Target, a ThiS family protein from Rhodothermus: MAMGAASGLSIRLGRLLAEQVGQPFIVVALPEQTVTVAQLRRLVAEQYPRLQSWMEHVLVVAEGRILDSSEAVPVGRSVALLPPQAGG

Starting binder, a 93-residue minibinder: MERYRIKESLVRRYARELGLSEEEVREILRMAYDYFGDPEAAEAAVQTFAELYRGYGEERAMRLMRENPGLKRFFRRVVRAFPEFRPLERLLQ

Structure prediction before any mutation:
């Protein structure tokens, strides 16, 4: 079974981040089925260098809650990277 | 103001959970929408604040604030705006 094949996680970007890459969402290649939020931040910074400086400060939101760095990212669910502050 | 429509079911829920009037909860939600600029972020932040206030997720909320200084700053704004939350000031120093 090819369970080790890379898969993509679609991530919605908050406006400030979307402006940095010119698109409202990104697809992040995952090296394994389960990654933590900490691993996700690193993968995003590597695959989307324009977002690198944001990764230490963004909110990672899924399923109506903010995830901390040790939590597993729920693959197959809606995930958002949102700046910690933005004007209205 | 269609971009930031306040969900009345959330207002009723948080009024009960936080022991505040519905008007006060609407103000907290408006503060969050203005601060974060994204409804999903705003609602997740208010949820985290409610958990902190009720003591359910204090350790997790403290971790999130340590990791996200902007979230801590938002919580500090809420506490300063509503005297009912003064006991939380020490956690937000």
């Amino acid at each position: 079974m090819a369970m080790g094949a890379a898969s993509g996680l679609s991530i919605r970007l908050g406006r400030l981040l979307a402006e940095q890459v010119g698109q409202p969402f990104i697809v992040v290649a995952l090296p394994e089925q389960t990654v933590t939020v900490a691993q996700l931040r690193r993968l995003v910074a590597e695959q989307y260098p324009r977002l690198q400086s944001w990764m230490e400060h963004v909110l990672v939101v899924a399923e109506g809650r903010i995830l901390d760095s040790s939590e597993a990212v729920p693959v197959g669910r809606s995930v958002a990277l949102l700046p910690p502050q933005a004007g209205g | 103001m269609e971009r930031y429509r306040i969900k009345e079911s959330l207002v009723r829920r948080y009024a009960r959970e936080l022991g505040l009037s519905e008007e006060e909860v609407r103000e907290i939600l408006r503060m969050a929408y203005d601060y974060f600029g994204d409804p999903e972020a705003a609602e997740a932040a208010v949820q985290t604040f409610a958990e902190l206030y009720r003591g359910y997720g204090e350790e997790r909320a403290m971790r999130l604030m340590r990791e996200n200084p902007g979230l801590k700053r938002f919580f500090r704004r809420v506490v300063r705006a509503f005297p009912e939350f003064r006991p939380l000031e020490r956690l937000l120093q």

The site is a hydrophobic patch on the target, formed by strand residues L59, V61 and L82 and loop residue I66. Around it lie the target's charged R12, R65, D68 and E71 and its P83–A86 loop. The binder covers this surface using helices 2 to 5 and their connecting loops.

Every structure and binding effect described here is inferred by computation, not observed in an experiment. Each variant carries substitutions in the incumbent, the best binder so far, and is compared with it.

## Variant 1

What does F36→I/D38→L/E40→D/R77→H do to the starting binder?

Prediction: Affinity is much lower, and no reliable binding mode emerges. Binder D38 and E40 normally form salt bridges with target R12. Leucine removes one charge and aspartate shortens the other's reach, which may leave R12 poorly paired.

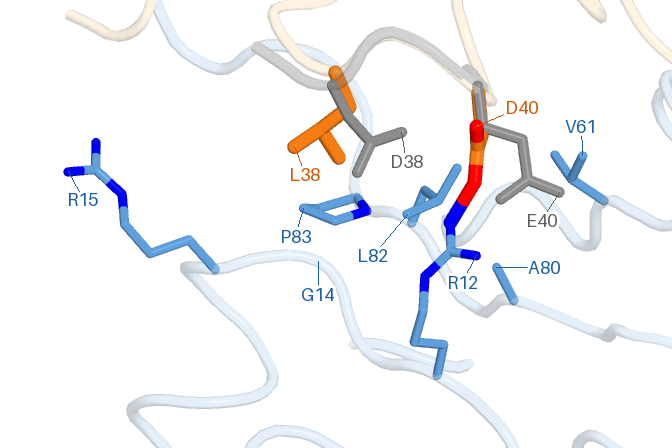
Binder D38→L/E40→D near target R12, V61 and L82, with old side chains gray, new ones orange and target residues blue. In every panel, a dashed line is a polar contact in that particular model; the discussion ignores those that don't recur across predictions.

## Variant 2

How does F36→Q/E40→R/A41→K fare?

Prediction: Modelled affinity falls sharply, leaving the pose uncertain. Binder F36 had covered target L59 and P84, and binder A41 target L82. Polar replacements probably suit those surfaces poorly, while binder R40 would repel target R12.

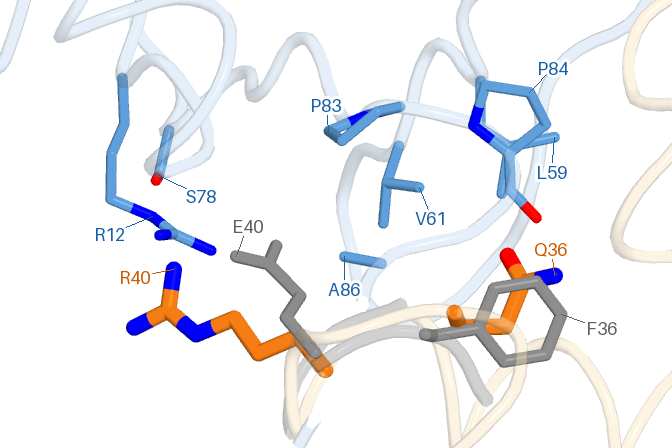
F36→Q/E40→R overlaid on the incumbent's pose, with target R12, L59 and P84.

## Variant 3

What follows from A44→L/A45→D/N68→Q?

Prediction: Expected affinity is far lower, with no dependable complex. In helix 3, binder A44 fits against target V61, R65 and I66, and binder A45 grazes I66. Added bulk and charge may both disturb that close approach.

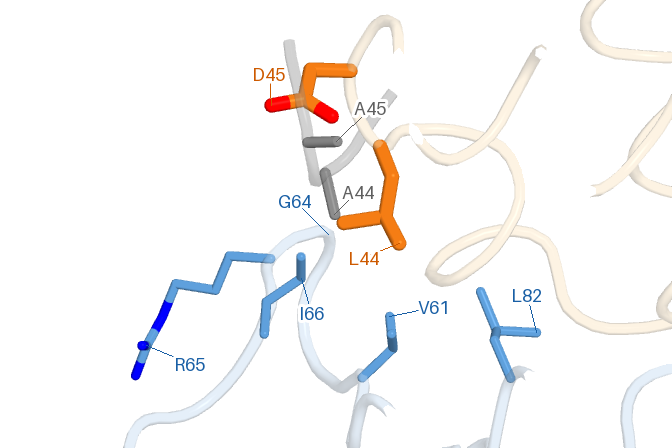
A44→L/A45→D beside target V61, R65 and I66.

## Variant 4

What is the effect of G37→M/D38→Q/A44→W/R63→K?

Prediction: Computed affinity drops steeply, and the binder cannot be placed reliably. Tryptophan probably overfills the space at binder position 44, and neutral Q38 cannot keep the salt bridge to target R12.

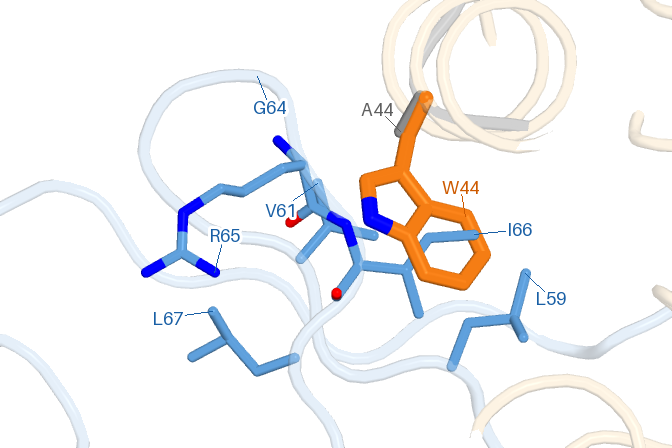
A44→W overlaid on the incumbent's pose, with target V61, R65 and I66.

## Variant 5

How does Y35→M/D38→L/E40→R/A41→F compare?

Prediction: This variant has much lower predicted affinity and an unresolved pose. Both acidic partners of target R12 disappear, and a ring at binder position 41 may crowd target L82.

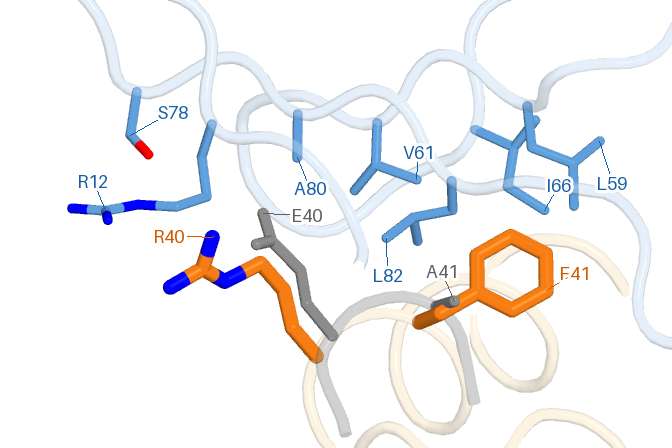
A41→F/E40→R near target R12, V61 and L82.

## Variant 6

What happens with F36→Y/R77→E?

Prediction: Predicted affinity is higher, and this variant becomes the incumbent. At the end of helix 2, binder Y36 keeps the aromatic contact with target L59 and P84 while adding a hydroxyl. Binder position 77 has no persistent target contact before or after, so the contacts leave the gain unexplained.

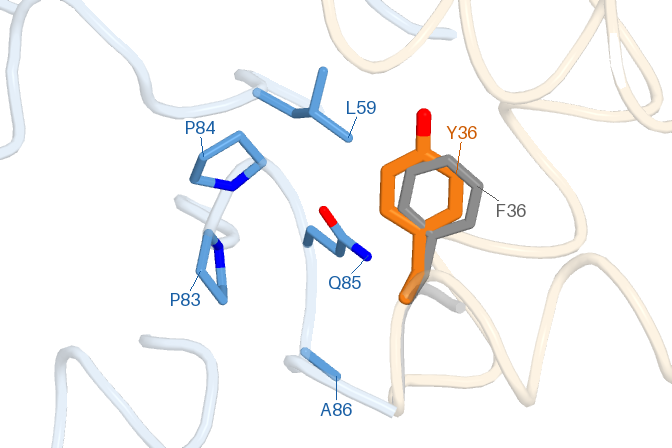
F36→Y beside target L59 and P84.

## Variant 7

Where does E40→Y/L64→K/E67→Q/N68→Q leave the design?

Prediction: Modelled affinity is far lower, without a trustworthy pose. Binder Y40 cannot form a salt bridge with target R12. In helix 4, binder L64 had rested against target I66, L67 and D68, and lysine may cover their nonpolar parts less well.

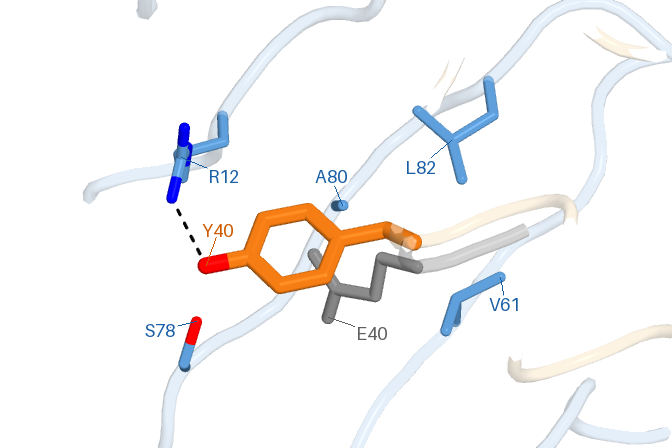
E40→Y near target R12, V61 and L82.

## Variant 8

What does D34→Q/A44→N/L64→I do?

Prediction: A large fall in computed affinity comes with an uncertain binding mode. Binder N44 would press a larger, polar group against target V61. Isoleucine branches nearer the backbone than leucine, which may also alter the fit at binder position 64.

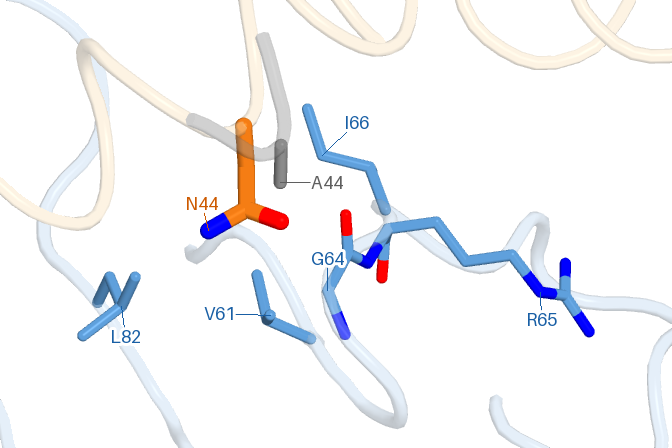
A44→N beside target V61, R65 and I66.

## Variant 9

How does E40→Q/A44→S/R60→A/R63→E perform?

Prediction: Expected affinity is much lower, and no convincing complex forms. The substitutions remove the charges that pair binder E40 with target R12, binder R60 with target E71, and binder R63 with target D68. These losses obscure any effect of the small serine.

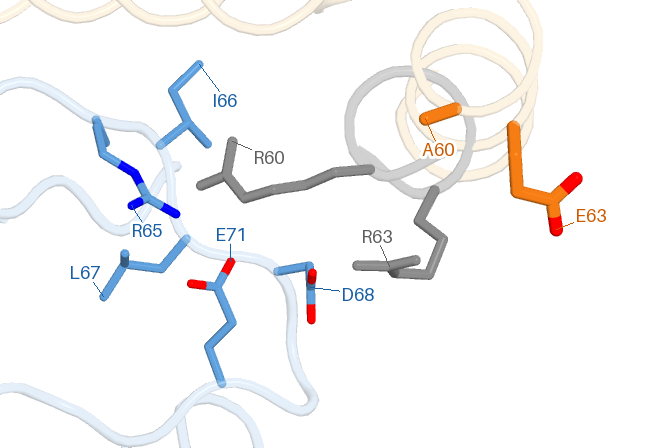
R60→A/R63→E overlaid on the incumbent's pose, with target I66, D68 and E71.

## Variant 10

What results from Y35→A/R60→K/L71→S?

Prediction: Predicted affinity is lower. Binder A35 keeps its backbone hydrogen bond to target A86, but binder S71 only brushes target I66, which leucine had covered. Binder K60 pairs with target D68 and E71 but loses arginine's hydrogen bond to the target I66 backbone. Elsewhere, binder T48 bonds to that backbone, while binder D38 leaves target R12 and L82, suggesting a shifted interface.

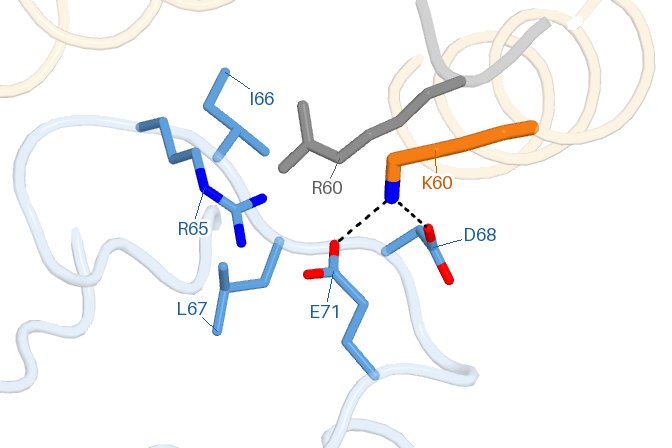
R60→K near target I66, D68 and E71.

## Variant 11

What about Y35→F/D38→E/R60→K?

Prediction: Higher modelled affinity makes this the incumbent. Binder E38, in the loop before helix 3, leaves target R12 and L82 to meet target G14 and P83 and hydrogen-bond to the target R15 backbone. Binder F35 still lies against target Q85, and binder K60 keeps arginine's bonds to target I66 and E71. Glutamate's longer reach is a plausible cause, though it is not tested alone.

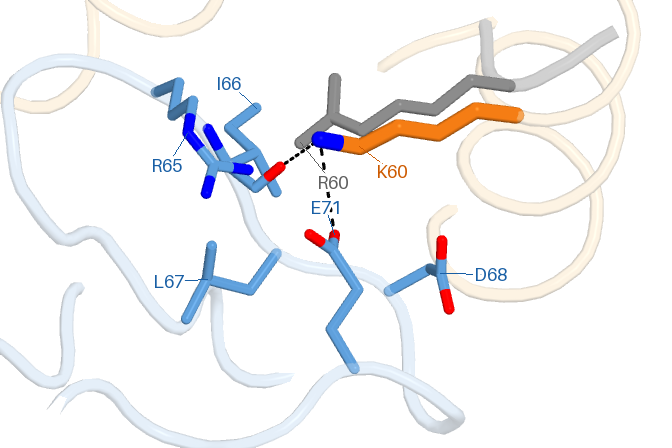
R60→K alongside target R65, I66 and E71.

## Variant 12

What does Y36→M/A44→F/Q47→S bring?

Prediction: Computed affinity is far lower, and the pose is undetermined. The binder loses the ring that covers target L59 and P84, and gains one at position 44, where target V61 and I66 probably leave too little room.

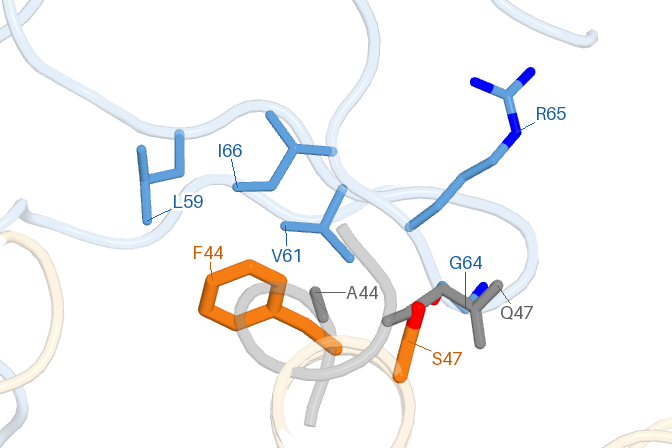
A44→F/Q47→S near target V61, G64, R65 and I66.

## Variant 13

How does E40→G/E43→Q/A45→K/L64→Y turn out?

Prediction: Expected affinity declines greatly, with no reliable placement. Glycine strips away the binder side chain that pairs with target R12 and touches target V61 and L82. It may also destabilize helix 3.

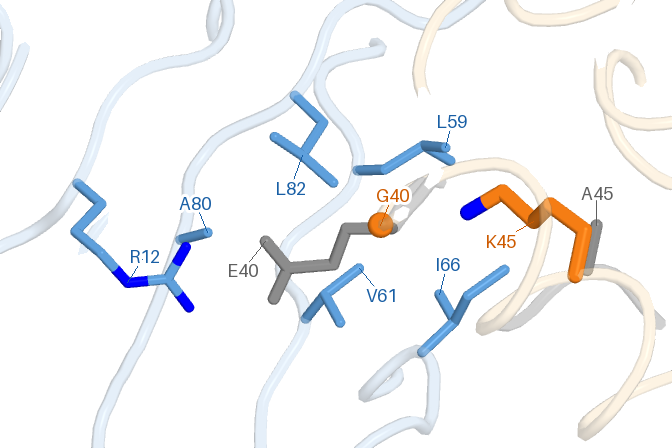
E40→G/A45→K overlaid on the incumbent's pose, with target R12, V61 and I66.

## Variant 14

What is the outcome of E38→Q/L64→T?

Prediction: The pair gives lower predicted affinity. Binder Q38 touches target L82 instead of G14, R15 and P83, suggesting that glutamate's charge matters as well as its length. The shorter binder T64 still meets target I66 but no longer target D68. Either loss could contribute.

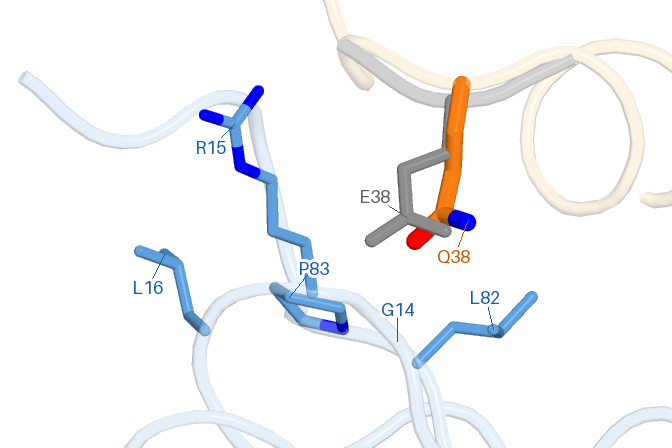
E38→Q near target G14, R15, L82 and P83.

## Variant 15

How does D34→T/L64→Y fare?

Prediction: Modelled affinity is much lower. Binder position 34 skims target A86 as before. Binder Y64 hydrogen-bonds to target E71 and the target I66 backbone, but binder K60 loses its bonds to both. The tyrosine appears to displace the lysine, so its new bonds cost a salt bridge.

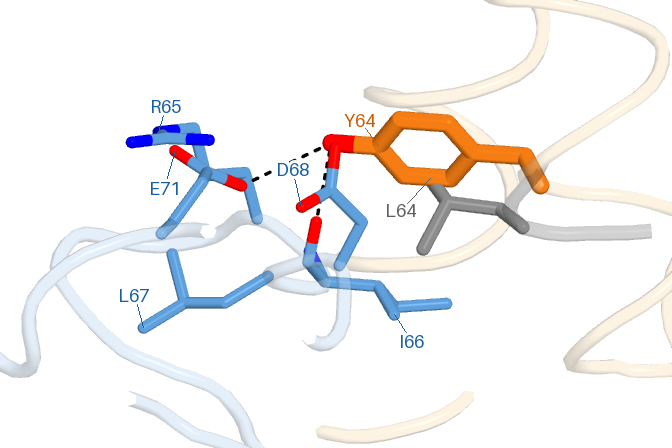
L64→Y beside target I66, D68 and E71.

## Variant 16

What follows from E38→L/A41→V/N68→D/R73→F?

Prediction: Computed affinity ends up far lower. Binder V41 adds contact with target V61, but binder L38 rests against target R12 and cannot hydrogen-bond to the target R15 backbone. Binder F73 loses arginine's hydrogen bond to target Q85. Binder F35 and Y36 also lose their links to target A86 and P84 respectively, suggesting that this edge loosens.

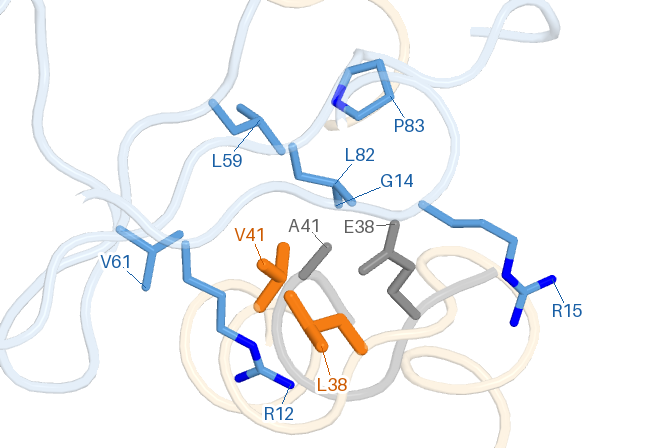
E38→L/A41→V near target R12, R15, V61 and L82.

## Variant 17

What happens with E38→I/E40→Q/A44→L/L71→F?

Prediction: Expected affinity is much lower, and the binding mode is unclear. The binder gives up the acidic groups facing target R12 and the R15 backbone, while larger side chains at its positions 44 and 71 may crowd target I66.

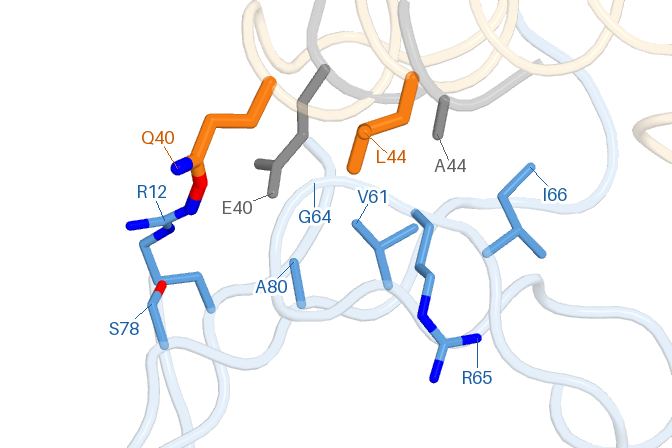
A44→L/E40→Q near target R12, V61 and I66.

## Variant 18

How does Y36→F/R63→L/P69→Q compare?

Prediction: Predicted affinity is lower. Binder F36 still covers target L59 and P84, and binder Q69 loses only a glancing contact with target H57. Binder L63 touches target D68 but cannot pair with its charge. Binder K60 takes up that salt bridge and loses its hydrogen bond to the target I66 backbone. This rearrangement may explain the decline, though the missing tyrosine hydroxyl could also matter.

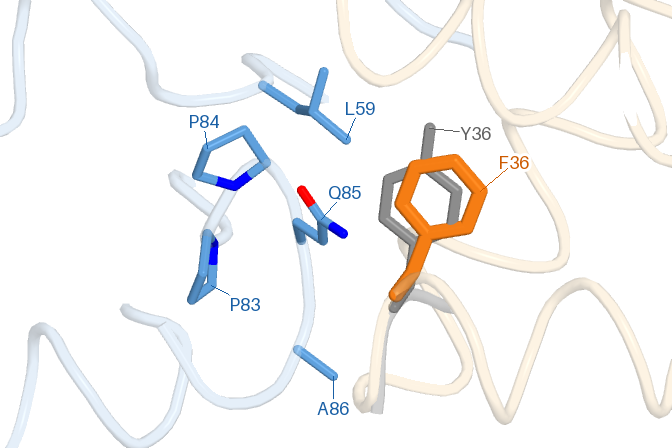
Y36→F beside target L59 and P84.

## Variant 19

What does M1→S/E2→R/E51→D/N68→H do?

Prediction: Modelled affinity is higher, making this variant the incumbent. Binder D51 in helix 3 forms a salt bridge with target R65 that glutamate did not. That arginine also gains contact with binder Q47 and is no longer close to the like charge of binder K60. Binder H68 keeps asparagine's contact with target L59 and adds a hydrogen bond to the target H57 backbone. Either site could explain the gain, whereas binder positions 1 and 2 make no lasting target contact.

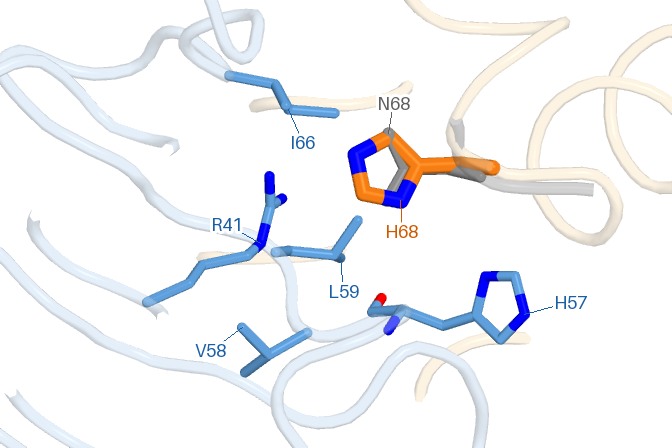
N68→H near target H57, V58 and L59.

## The resulting design

The best design carries the substitutions of variants 6, 11 and 19. Its predicted affinity is far higher than the starting binder's, and its interface is modelled with confidence.

Final binder: SRRYRIKESLVRRYARELGLSEEEVREILRMAYDFYGEPEAAEAAVQTFADLYRGYGEEKAMRLMREHPGLKRFFREVVRAFPEFRPLERLLQ

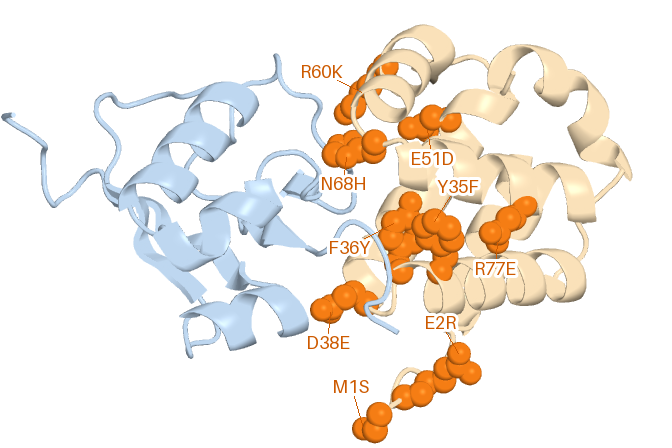
The final complex, with the target pale blue, the binder pale orange and side chains that differ from the start as orange spheres.

## What this target favors

Substitutions always come in groups here, so each position's preference is an inference.

The predictions favor a close nonpolar fit at the center. Small alanines at binder positions 41 and 44 sit against target L82, V61 and I66, and leucines at binder positions 64 and 71 flank target I66. Aromatic residues at binder positions 35 and 36 lie along target Q85, P84 and L59 while hydrogen-bonding through their backbone to target A86.

Around that center, the predictions favor matched charges: binder E40 for target R12, binder D51 for target R65, binder K60 for target E71 and binder R63 for target D68. Hydrogen bonds secure the rim, from binder E38, K60 and H68 to the target backbone at R15, I66 and H57 respectively, from binder E67 to target S69, and from binder R73 to target Q85.

Avoid bulk or polarity at binder positions 41 and 44, neutral residues at 38, and the loss of positive charge at 60 or 63. Every variant replacing binder E40, A44 or L64 has lower predicted affinity, even when the replacement is chemically similar or makes new hydrogen bonds.